# Editing a nanobody against a response regulatory domain

The target was a response regulatory domain-containing protein from Enterobacteriaceae.

Target sequence: MINVLVVDDDAMVAELNSSFIGQVPGFHCVGTAATPQQAREFLFNSETPIYLVLLDIYMQQENGLDLLPELRQAQSSVEVIIISSAADAENIKTSLHYGVVDYLIKPFQFPRFEEALTGWRQKKSLMDNQHYYQ

Starting nanobody, numbered sequentially: QVQLQESGGGLVQPGGSLRLSCAASGSVSSIKGYGWYRQAPGKQREQVATIWRTGEIKYADSVKGRFTISRDNAKNTVYLQMNSLKPEDTAVYYCNALYKLSSGLLGLSWGQGTQVTVSS

Structure prediction before any mutation:
Amino acid sequence: MINVLVVDDDAMVAELNSSFIGQVPGFHCVGTAATPQQAREFLFNSETPIYLVLLDIYMQQENGLDLLPELRQAQSSVEVIIISSAADAENIKTSLHYGVVDYLIKPFQFPRFEEALTGWRQKKSLMDNQHYYQ
Amino acid sequence: QVQLQESGGGLVQPGGSLRLSCAASGSVSSIKGYGWYRQAPGKQREQVATIWRTGEIKYADSVKGRFTISRDNAKNTVYLQMNSLKPEDTAVYYCNALYKLSSGLLGLSWGQGTQVTVSS
């Protein structure tokens, strides 16, 4: 099971995304965090392994992108998919700089959501196998 | 299958009041909660207020004390009472509803929006 954390201060979207995760085979939502601080509790202060974070940029008084340098400074292998109400060039550049694996613009439907998760799994499997089977 | 229709927007002077309504139809017994959102030109859509079936309510800091969300379950309608309106409240206001599908998945429906303009 691939453990996923949802980070979004919009409770409606967090609940929707948690439900969507449960519909993608092999994925499991381990929780939702409404603030970057709650996300840090899951990521740095919990024994539950998290492999993937669905991260909202615009949380009411905080910028979710601030978690990206923290994950990299901690040398975490956790990967990130950004989910945002809109994208601008600066947010996209920051996301690419820290190596996020996908960027979804709200609103989106389940097929695009499923594509992001399965696409990540496929790319990760190919990268892991390419070192050993080529 | 939940449809939503907002109403009650309009032009109002600063300091005035408006009451927005959001009428739900379709599979209304499956609704878990409602939200009000707004989007000003050139800005991100932001959450304004949320009311859950359990009765829990949340407000954005920018509207606390001025806006009140409420619902009438007999009419399947959620309201946003907006008092002490300011020019920065000018936006298209949207409601949404989170609901449970027969499959067990959640769905999210949005209204088409109602314009609120606060101007002298």

Every structure and effect described here came from a prediction model's assessment of the interface, and none was measured.

## L105->I/G107->E

In the binder's CDR3, L105 rested against target Q23, and G107 only grazed target L16. With L105->I/G107->E, predicted affinity rose sharply, and this variant became the parent sequence.

I105 lay against target F20 and F110, while E107 skimmed L16 and Q109. Binder L108 lost its contact with L16. An aliphatic side chain against aromatic rings was a plausible source of the gain, although the edits were not tested separately.

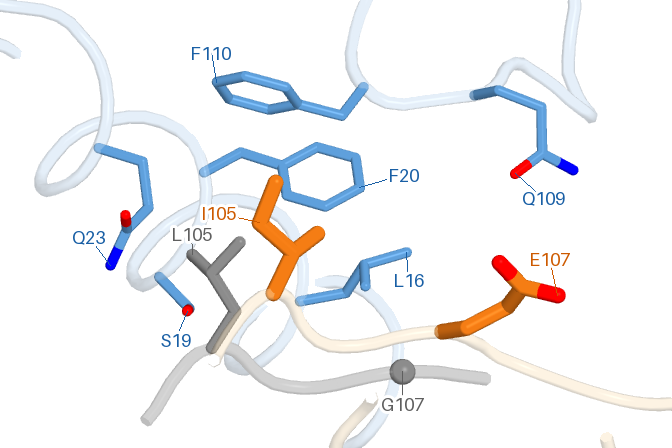
L105->I/G107->E near target F20, Q23, Q109 and F110, with old side chains gray, new ones orange and target residues blue. In every panel, a dashed line is a polar contact in that particular model; the description keeps to bonds found in a majority of the models.

## L106->I/E107->A

Binder L106 sat against target L16 and S19, and E107 lay at the margin of L16 and Q109. Compared with the parent sequence, the variant showed a large loss of predicted affinity and was dropped.

The model could not place it reliably, leaving no contacts to interpret. Branching next to the backbone at 106 or removing the glutamate might have unsettled the loop.

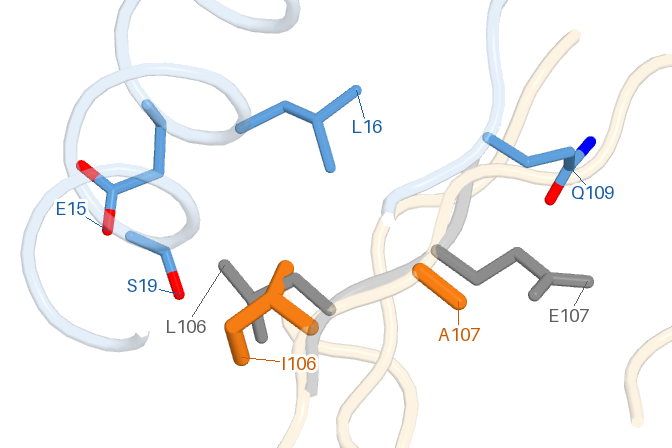
L106->I/E107->A beside target E15, L16, S19 and Q109.

## G33->M/L98->I

G33, in CDR1, hardly reached target M12, whereas L98, in CDR3, covered M12, E15 and L16. The predicted effect on binding was unfavorable, so the parent sequence stood.

M33 reached M12 and E15, while I98 kept M12 and L16 but lost E15. Binder K32 gained a salt bridge to E15, Y37 met M12, and Q47 hydrogen-bonded to the backbone of target A11, but W52 came off M12. Crowding around that methionine may have outweighed the additions.

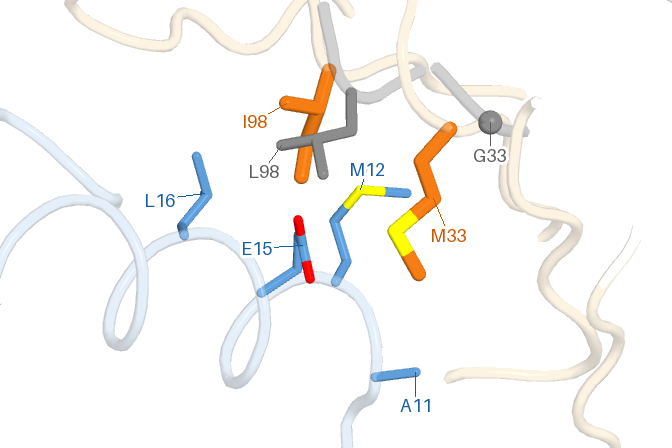
G33->M/L98->I with target A11, M12, E15 and L16.

## G33->M/L98->R

The same binder glycine near target M12 was replaced, along with the leucine spanning M12, E15 and L16. Modelled affinity fell steeply, and neither edit was kept.

No dependable binding arrangement emerged. Since the previous variant also carried M33, the further loss pointed to arginine, whose charge probably suited this largely nonpolar spot less well than isoleucine did.

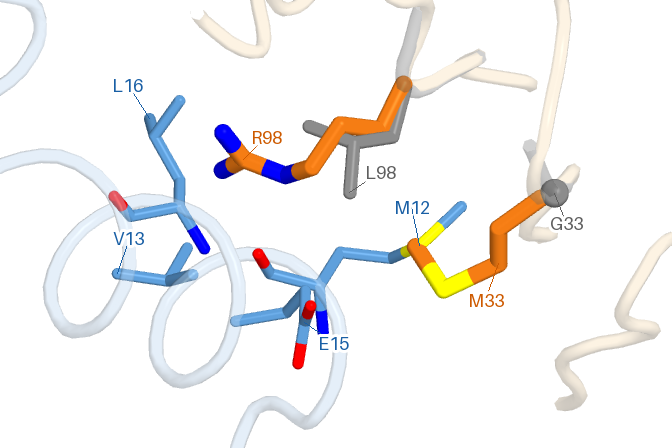
G33->M/L98->R laid onto the parent sequence's pose, near target M12, V13, E15 and L16.

## E107->V

Binder E107 made only glancing contact with target L16 and Q109. Relative to the parent sequence, the valine variant lost predicted affinity, so glutamate stayed.

V107 still grazed L16 but no longer reached Q109. These faint contacts explained little, though a mostly exposed position might well prefer a charged side chain to a greasy one.

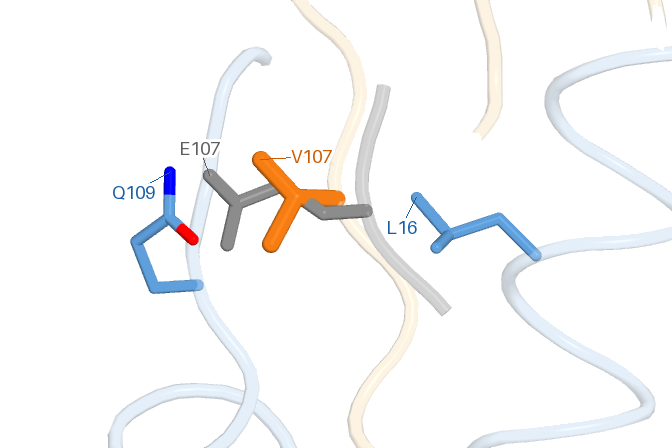
E107->V beside target L16 and Q109.

## A97->R

A97, at the base of CDR3, lay just within reach of target M12. The computed verdict on A97->R was unfavorable, and alanine was retained.

R97 found no lasting partner on the target, although binder L108 gained contact with M12. This position usually faces into the nanobody, so a long, charged side chain may have disturbed the footing of the loop.

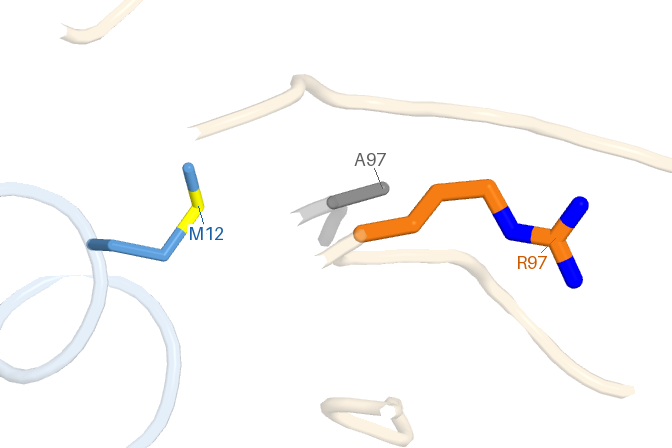
A97->R near target M12.

## L106->D

Binder L106 leaned on target L16 and S19. With aspartate there, predicted affinity rose, and the edit entered the parent sequence.

D106 gave up L16 but stayed against S19 and hydrogen-bonded to it. Binder K32 formed a salt bridge with target E15, and I105 added Q23. These gains apparently outweighed placing one carboxylate near another on E15, a repulsion the lysine may have softened.

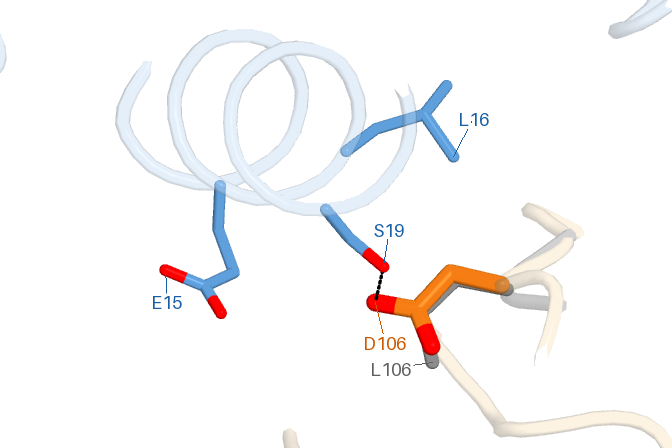
L106->D with target E15, L16 and S19.

## G35->S/I105->N

Binder G35 scarcely met target M12, while I105 nestled against F20, Q23 and F110. The variant was predicted to bind more weakly than the parent sequence and was set aside.

S35 made closer contact with M12, but N105 kept only Q23. Losing the aromatic contacts was the likelier cost, since a small amide is a poor partner for phenylalanine, though the serine could also have contributed.

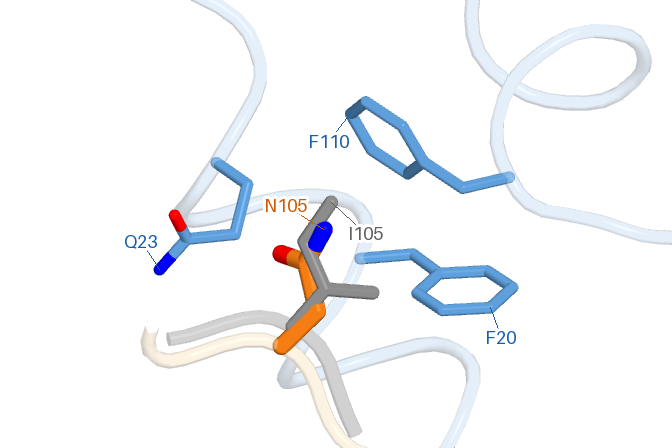
I105->N, from the G35->S/I105->N variant, near target F20, Q23 and F110.

## D106->N/L108->Q

Binder D106 hydrogen-bonded to target S19 close to E15, and L108 now rested on M12. The predicted effect was strongly unfavorable, and the pair was discarded.

The complex was too uncertain for its contacts to be read. Asparagine could in principle have kept the hydrogen bond, which cast suspicion on the polar glutamine beside M12, but the edits could not be disentangled.

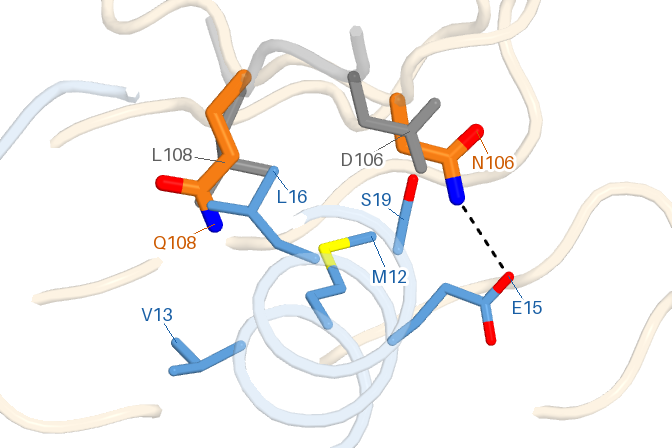
D106->N/L108->Q with target M12, V13, E15, L16 and S19.

## L108->Y

Here the binder leucine lying against target M12 was changed alone. With tyrosine, computed affinity dropped substantially, so L108 remained.

Y108 touched M12, V13 and L16 and hydrogen-bonded to the backbone of M12 and V13. The contacts did not explain the loss. Perhaps the ring could be accommodated against this helix only with strain.

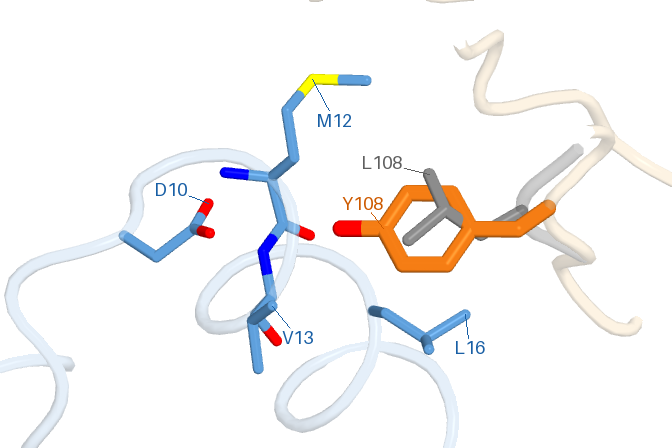
L108->Y near target D10, M12, V13 and L16.

## G33->E

Binder G33, with no side chain, only brushed target M12. Against the parent sequence, G33->E showed a large loss of predicted affinity and was rejected.

The model settled on no trustworthy complex. Together with the methionine variants, this suggested little room at 33, and a carboxylate may also have been unwelcome near the target's acidic residues.

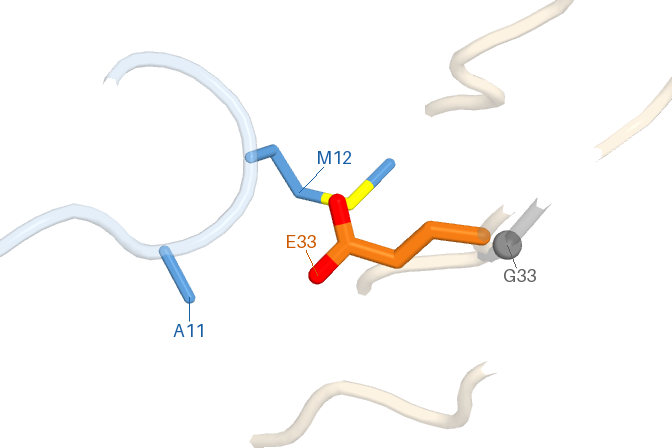
G33->E laid onto the parent sequence's pose, beside target A11 and M12.

## S103->G/D106->T

In CDR3, S103 grazed target Q23, and D106 held its hydrogen bond to S19. The modelled effect on binding was markedly unfavorable, leaving the parent sequence unchanged.

G103 had no persistent target contact. T106 lay against L16 and S19 without the hydrogen bond, and binder I105 slipped off F20. Added flexibility from glycine or branching from threonine may have shifted the loop tip.

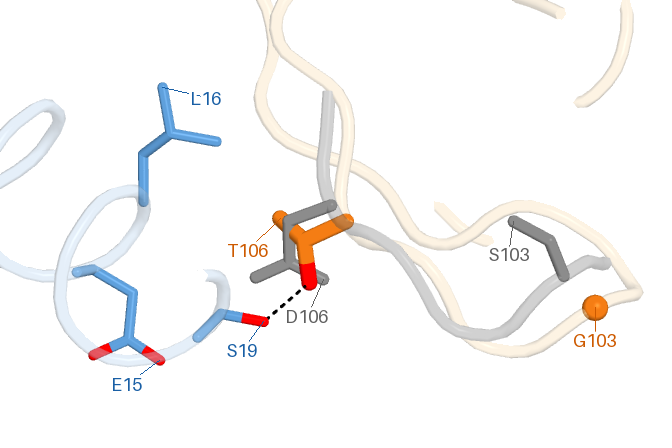
S103->G/D106->T with target E15, L16 and S19.

## N96->R/D106->P

Binder N96, just ahead of the CDR3 loop, barely reached target M12, while D106 bonded to S19 near the like charge of E15. With N96->R/D106->P, predicted affinity increased, and both edits were carried forward.

R96 formed a salt bridge with target D10 and lay along M12. P106 fitted against L16, S19 and F20. Binder K32 took up a hydrogen bond to S19, and Y37 gained M12. The new charge pair, relief of the repulsion and a stiffer loop could each have helped.

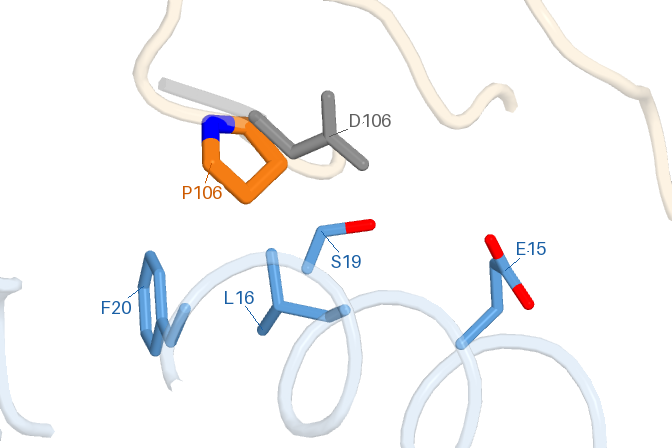
D106->P, from the N96->R/D106->P variant, against target E15, L16, S19 and F20.

## L108->I

In the new parent sequence, binder L108 contacted target M12 and L16. Its isomer showed a loss of predicted affinity and was not adopted.

I108 kept both partners and added V13. Binder L98 gained contact with M12, while Y37 lost it. As with tyrosine, reaching V13 brought no net benefit, suggesting that shape mattered here as well as hydrophobicity.

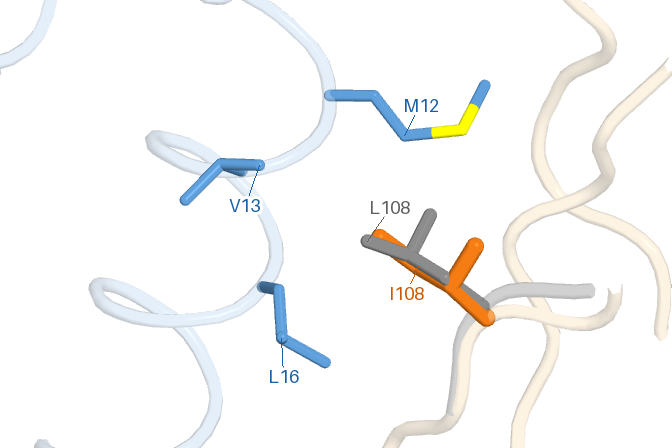
L108->I beside target M12, V13 and L16.

## K32->R/R96->N

Binder K32 paired with target E15 and hydrogen-bonded to S19, while R96 paired with D10 and touched M12. The prediction for this variant was unfavorable, so both residues stayed.

R32 preserved the lysine's interactions and lay closer against E15, whereas N96 lost D10 and only skimmed M12. The missing salt bridge was the simplest explanation, though the reversion was not tested alone.

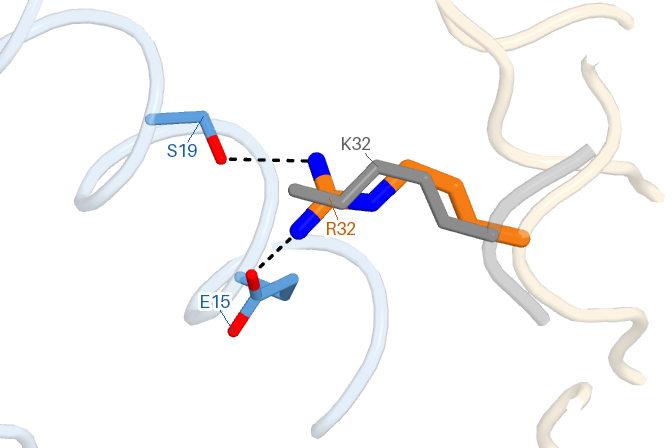
K32->R, from the K32->R/R96->N variant, with target E15 and S19.

## G104->L

G104, in the binder's CDR3, sat at the fringe of target Q23. With leucine, modelled affinity declined, and glycine was kept.

L104 came no nearer to engaging Q23, and binder K32 lost its hydrogen bond to S19. Glycine may have allowed a backbone turn that leucine resisted.

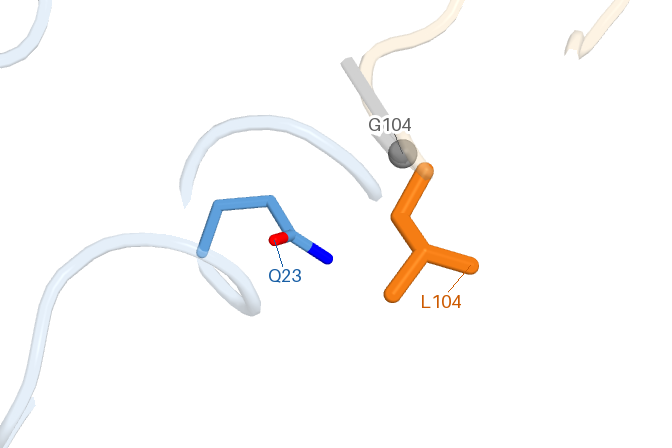
G104->L near target Q23.

## R96->K/L98->R

Binder R96 engaged target D10 and M12, and L98 lay across E15 and L16. Compared with the parent sequence, the variant lost a great deal of predicted affinity and was abandoned.

K96 kept the arginine's contacts. R98 paired with E15 and hydrogen-bonded to S19, but left L16. Binder K32 pressed against E15 and lost S19, Q47 came off D10, and I105 came off Q23. R98 probably competed with K32 for the same partners while sacrificing nonpolar contact, consistent with the earlier arginine variant at 98.

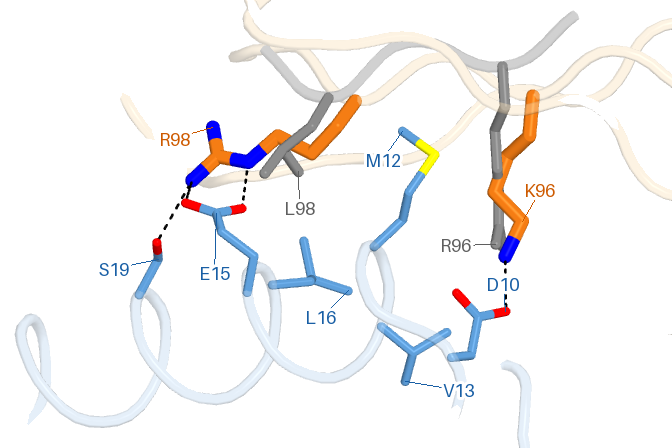
R96->K/L98->R with target D10, M12, E15, L16 and S19.

## K32->N/I105->W

Binder K32 bridged target E15 and S19, and I105 contacted Q23 and F110. The expected effect on binding was unfavorable, and the parent sequence was retained.

N32 only grazed E15, with neither the salt bridge nor the hydrogen bond. W105 kept F110 and exchanged Q23 for P111. Either the lost charge or the bulkier ring could have been responsible.

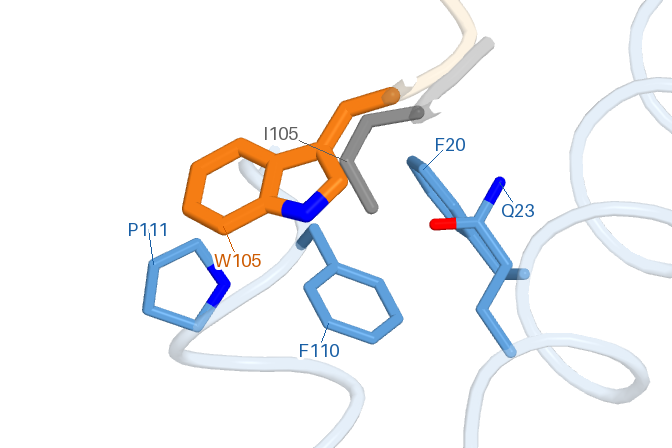
I105->W, from the K32->N/I105->W variant, near target F20, Q23, F110 and P111.

## What the target wanted from a binder

The best design carried N96->R/L105->I/L106->P/G107->E. Its interface was modelled with confidence, and it was predicted to bind far better than the starting nanobody.

Final sequence: QVQLQESGGGLVQPGGSLRLSCAASGSVSSIKGYGWYRQAPGKQREQVATIWRTGEIKYADSVKGRFTISRDNAKNTVYLQMNSLKPEDTAVYYCRALYKLSSGIPELSWGQGTQVTVSS

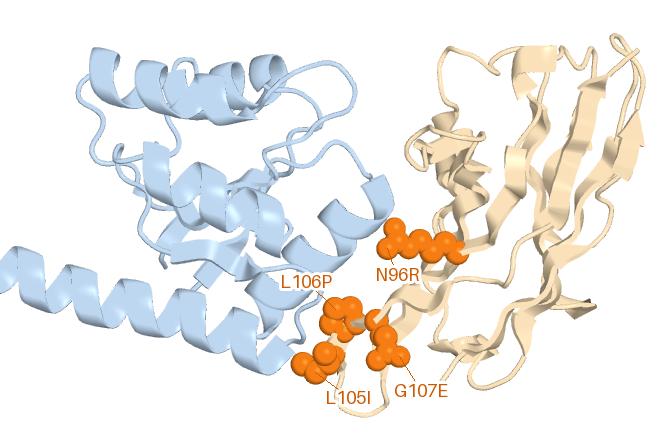
The final complex, with the target pale blue, the binder pale orange and side chains that differ from the start as orange spheres.

The predictions favored nonpolar cover for the helical surface running from target M12 through L16 to F20 and on to F110. Binder L108 covered M12 and L16, L98 lay on E15 and L16, and W52 of CDR2 met M12 and E15. Compact side chains completed the surface, with P106 against L16, S19 and F20, and I105 against Q23 and F110. Aspartate also served at 106, where it could hydrogen-bond to S19.

They also favored positive charges placed at the target's acidic residues, with binder R96 at D10 and K32 at E15 and neighboring S19. The framework contributed too, as Y37 hydrogen-bonded to D10 and Q47 to the backbone of target D9 and A11. Glutamate was preferred to valine at the peripheral position 107.

The predictions argued against larger side chains at binder G33, A97 and G104, and against replacing L108, even with isoleucine. Variants with arginine at 98, asparagine or tryptophan at 105, or isoleucine, asparagine or threonine at 106 also fared worse, although each carried a second edit. Extra contacts often came with weaker predicted binding, so the safer course was to preserve the nonpolar fit around target M12 and L16 and the salt bridges beside it.